Interviewer: The binder covers a surface of helices and loops, including the chain's C-terminal end, on a Vibrio antitoxin Xre/MbcA/ParS-like toxin-binding domain-containing protein.

The target sequence is: MCRKQVILSSWGASDRHVRVITVKVDLGDLEHIRDMLMVVFDNPSNQSGFMRKANYNAPFYSQTPLDYLTDNPDKAMLIAQHIRALAVPW

The starting 89-residue minibinder is: MTYEEARELLVKMLGKKAAREILSEAKEKYLNAIADGKPEKEIVKILVKTIKKEAKKRGINPNGLYGKNYSEEDLKRAVKAIVEYILAA

How do they meet?

Designer: The binder's helix 2 lies against target F41, N46 and F50, and the following loop meets target Y56 and N57. Side chains from all four binder helices gather around the target's tail, L86 to W90. These structures and all the outcomes are computed, not measured.

Interviewer: Each mutant is compared with the best design so far, the incumbent. Does Y66S make the association less stable?

Designer: Yes, it is predicted to. Neither residue makes steady target contact from this binder loop, so the contacts don't explain the loss.

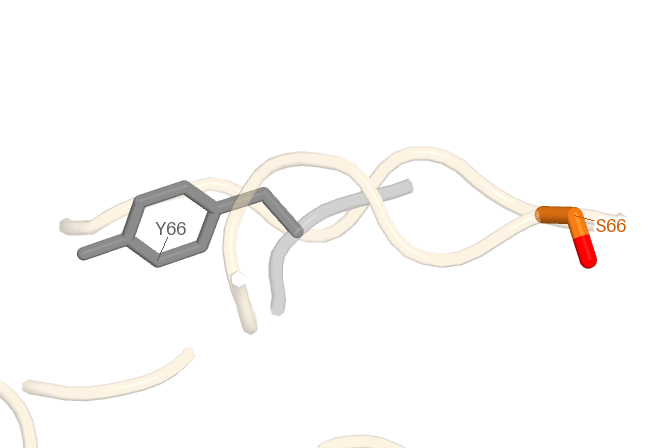
Y66S, with the old binder overlaid on the new pose and no target residue near enough to draw; close-ups show old side chains gray, new ones orange and target residues blue. Only one of the repeated predictions is pictured each time, with dashes for its possible hydrogen bonds; a bond that most other predictions lack is treated as absent in the text.

Interviewer: Is the G37E mutant predicted to bind more strongly?

Designer: No, far more weakly. Binder G37 makes a backbone-to-backbone hydrogen bond with target Y56, whereas the mutant has no reliable placement. Glycine allows backbone angles that other residues resist, which this loop may need.

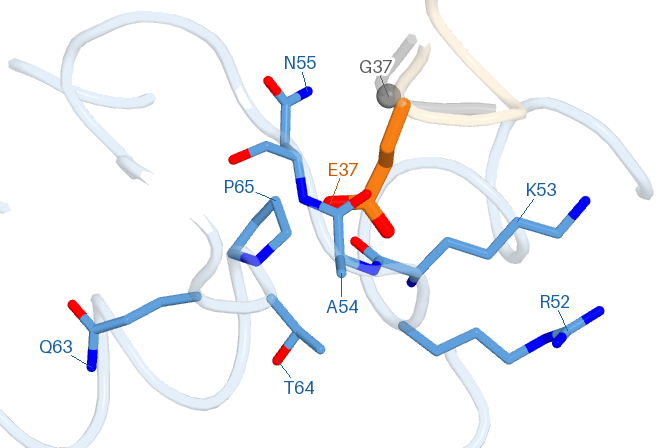
G37E overlaid on the earlier pose, near target K53, A54 and N55.

Interviewer: Say we combine L23D and G37H. Gain, loss or no real change?

Designer: A large predicted loss, again with an uncertain pose. Binder L23, in helix 2, normally rests against target W90, a poor neighbor for a charge. The loop glycine goes too, so either mutation could be responsible.

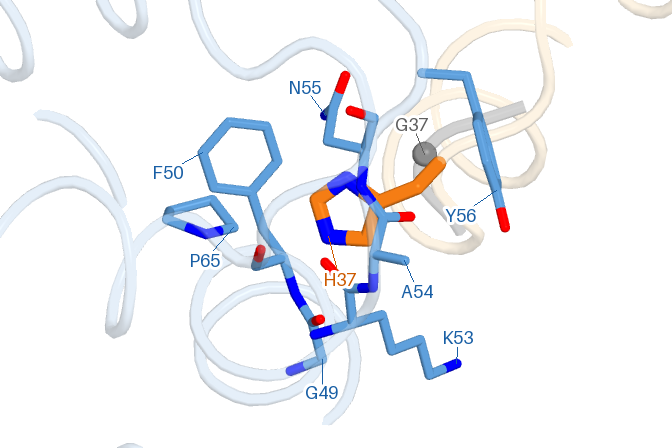
G37H overlaid on the earlier pose, near target F50, K53, N55 and Y56.

Interviewer: Do L23F and A26G destabilize the association?

Designer: Probably, the prediction suggests. Both helix 2 positions start against target W90. Phenylalanine keeps that contact, but glycine only grazes the ring, and binder Y85 loses target V88. Glycine might also loosen the helix.

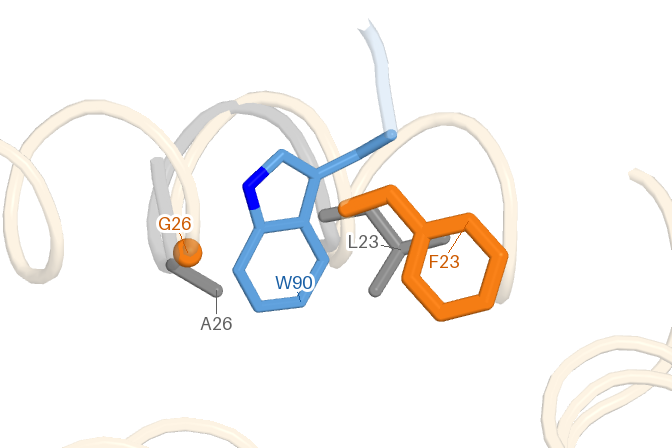
L23F and A26G beside target W90.

Interviewer: Is A35V expected to strengthen binding?

Designer: No, it appears far weaker. Binder A35 fits against target F41 and N46 and shares a backbone hydrogen bond with F50. Valine also touches target G49 and F50, but that bond disappears, as does the one from binder E40 to target N57. The branched side chain seems to wedge helix 2 out of position.

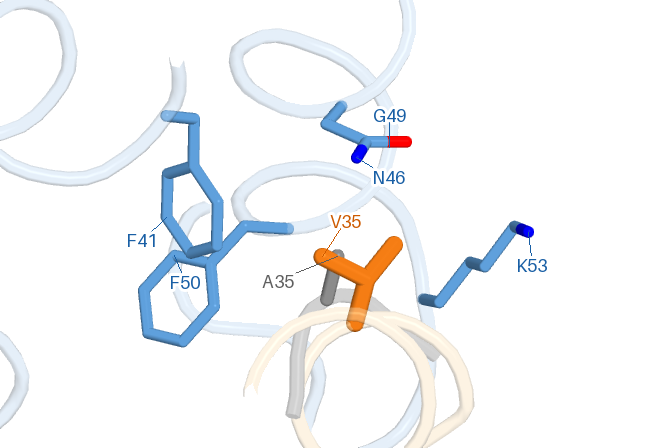
A35V among target F41, N46, G49 and F50.

Interviewer: And I34V with I82W: gain, loss or neither?

Designer: No real change is predicted, so the incumbent stays. In helix 2, binder I34 touches target F41, F50 and L86, while valine reaches only L86. In helix 4, tryptophan keeps isoleucine's contact with target W90. New packing against target P89 may offset the losses.

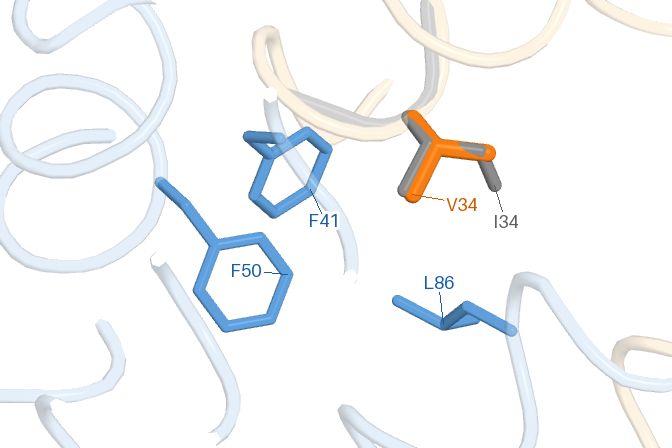
I34V near target F41, F50 and L86.

Interviewer: Does Y3L make the complex less stable?

Designer: No, modelled stability is about the same, and it isn't adopted. Binder Y3, in helix 1, lies on target V88 and hydrogen-bonds to the P89 backbone. Leucine makes no lasting contact, suggesting those interactions are dispensable.

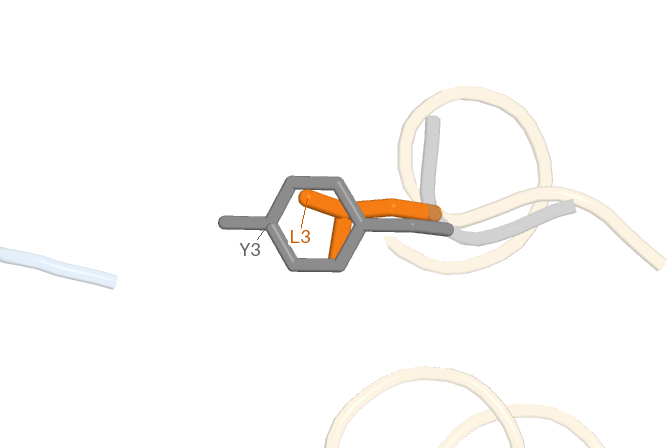
Y3L, with the old binder overlaid on the new pose and no target residue near enough to draw.

Interviewer: Should I43V with Y85F bind more strongly?

Designer: No, the prediction is much weaker, without a dependable pose. Binder I43, in helix 3, only brushes target N57, and Y85, in helix 4, rests on target V88. Those contacts don't explain why losing a methyl and a hydroxyl costs so much.

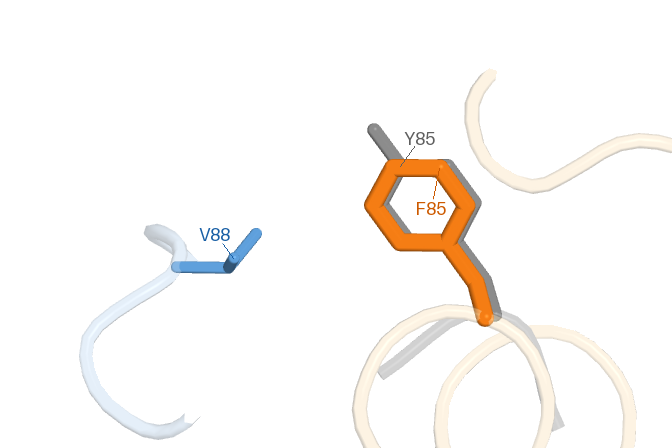
Y85F beside target V88.

Interviewer: Suppose we introduce Y3F and L47Y. Which way does binding go?

Designer: Toward a predicted loss. Binder F3 keeps target V88 but drops the bond to P89. In helix 3, L47 touches target W90 and tyrosine doesn't, while binder R7 and K27 lose interactions with W90 too. Since Y3L is tolerated, I suspect the bulk at 47, though it isn't tested alone.

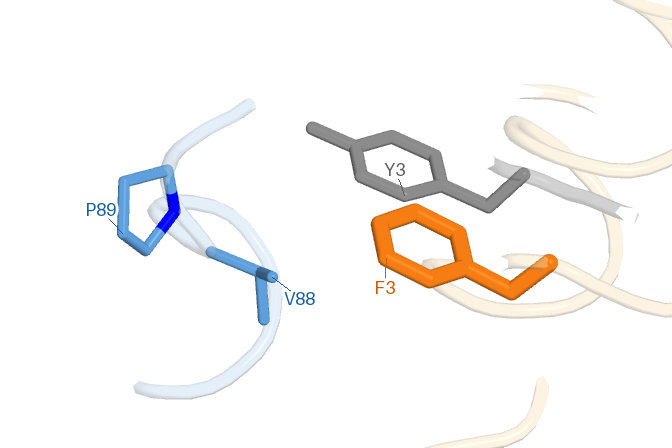
Y3F beside target V88 and P89.

Interviewer: Does I86L weaken the association?

Designer: Yes, in the prediction. Binder I86, in helix 4, spans target L86, V88 and W90. Leucine keeps only V88 and W90, and helix 2 loses some packing against target F41 and F50. The isomers are similarly hydrophobic, so shape likely matters.

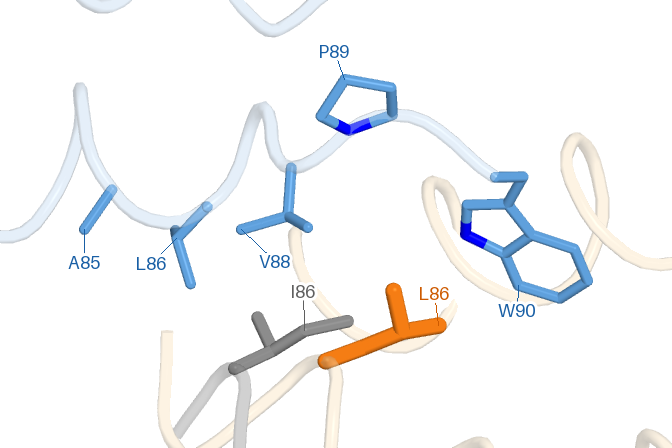
Binder I86L near target L86, V88 and W90.

Interviewer: Is N32D with A35H predicted to bind better?

Designer: No, far worse, and its placement is unresolved. Binder N32 normally hydrogen-bonds to target N46, which A35 also touches. Crowding by histidine would fit the A35V result, but the new charge could contribute.

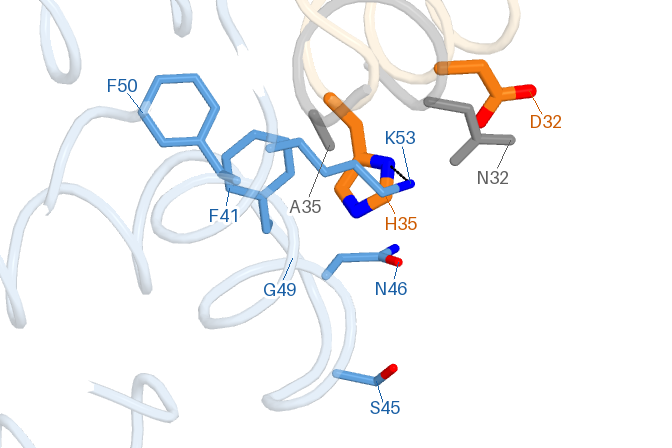
N32D and A35H near target F41, N46, G49 and F50.

Interviewer: Say we make Y30F and L47V. Gain, loss or no change?

Designer: A large predicted gain, and this becomes the incumbent. Binder Y30, in helix 2, touches target W90 and hydrogen-bonds to the L86 backbone. Phenylalanine gives up that bond and packs against both residues. Binder V47 still touches W90, and K27 gains a bond to the target A87 backbone, although the loop's G37 and K38 lose their bonds. A more hydrophobic, roomier pocket may suit the tail, but neither mutation can take the credit alone.

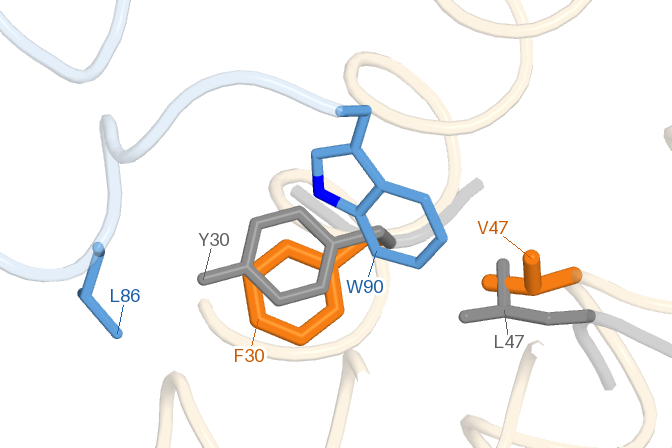
Y30F and L47V around target L86 and W90.

Interviewer: On that background, do K12L and I86K reduce stability?

Designer: Yes, sharply, as modelled. Binder position 12, in helix 1, has no steady contact either way. K86 keeps target W90 and bonds to the V88 backbone, but gives up packing on L86 and V88. A charge in this hydrophobic cluster is the likelier cause.

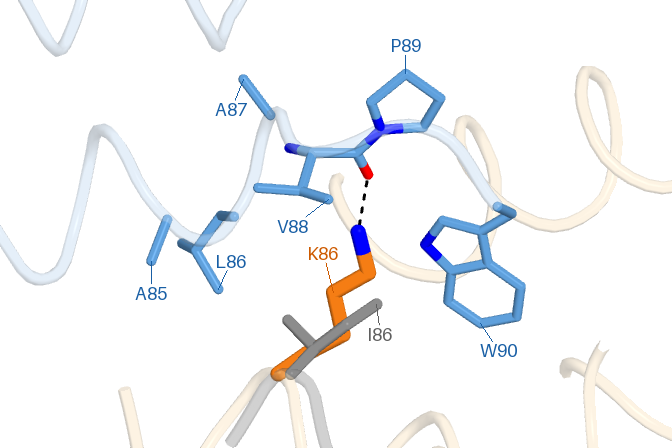
Binder I86K near target L86, V88 and W90.

Interviewer: Is I34A predicted to bind more strongly?

Designer: Yes, and it is carried forward. The incumbent's I34 touches target F50, whereas alanine touches L86. Binder G37 regains its backbone bond with target Y56, and the K38 and E40 backbones bond to N57. Binder E28 also no longer sits close to the like-charged target D42. The smaller side chain plausibly lets the loop settle.

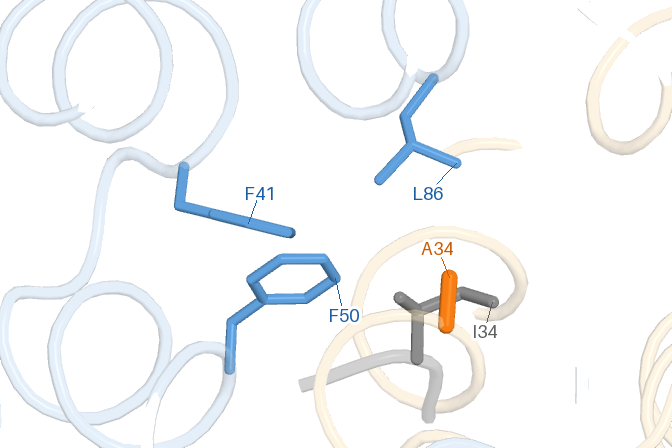
I34A near target F41, F50 and L86.

Interviewer: What about I86Q: gain, loss or neither?

Designer: A predicted loss. Glutamine hydrogen-bonds to target W90 and the V88 backbone and still lies against W90, but forfeits isoleucine's packing on L86 and V88. Polar bonds apparently don't replace that fit.

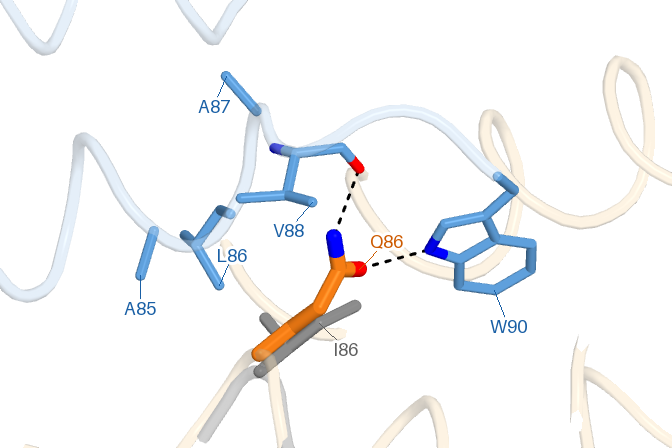
Binder I86Q near target L86, V88 and W90.

Interviewer: Do A34E and I86V make the association less stable?

Designer: Yes, much less, by prediction. Binder E34 keeps alanine's contact with target L86, adds F50, and hydrogen-bonds to N55, N57 and H82, while V86 no longer reaches W90. Burying a charge could cost more than those bonds repay, and the shorter valine may also hurt.

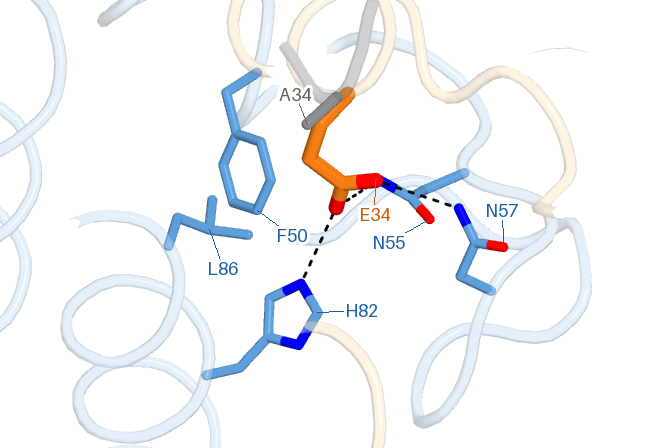
A34E among target F50, N55, N57, H82 and L86.

Interviewer: Which design comes out best?

Designer: The one carrying Y30F, I34A and L47V, predicted to bind far better than the start, with a confidently modelled interface.

Its sequence is: MTYEEARELLVKMLGKKAAREILSEAKEKFLNAAADGKPEKEIVKIVVKTIKKEAKKRGINPNGLYGKNYSEEDLKRAVKAIVEYILAA

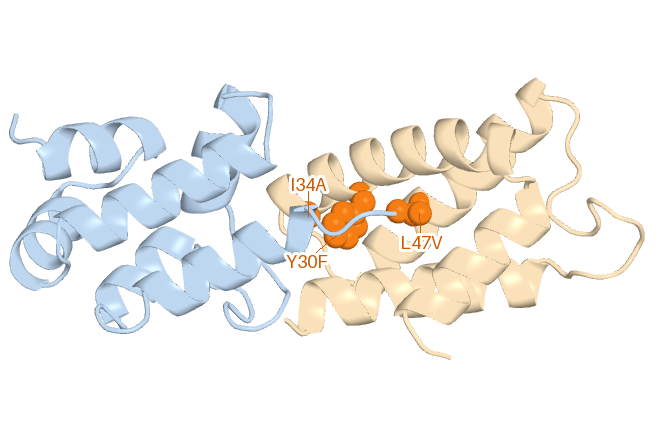
The final complex, with the target pale blue, the binder pale orange and side chains differing from the start as orange spheres.

Interviewer: So what does this target want from a binder?

Designer: The predictions favor a hydrophobic pocket around target L86, V88 and W90, with binder F30 paired with a compact V47, L23 alongside, and isoleucine at 86. They favor alanine at binder 34 and 35, where helix 2 meets target L86, F41 and N46, and glycine at 37, in the loop that bonds to target Y56 and N57. Binder N32 and D36 keep their polar links to target N46 and K53, while Y3 looks replaceable. The predictions disfavor bulk at 35, replacing G37, and trading the pocket's packing for polar side chains, even ones that add hydrogen bonds.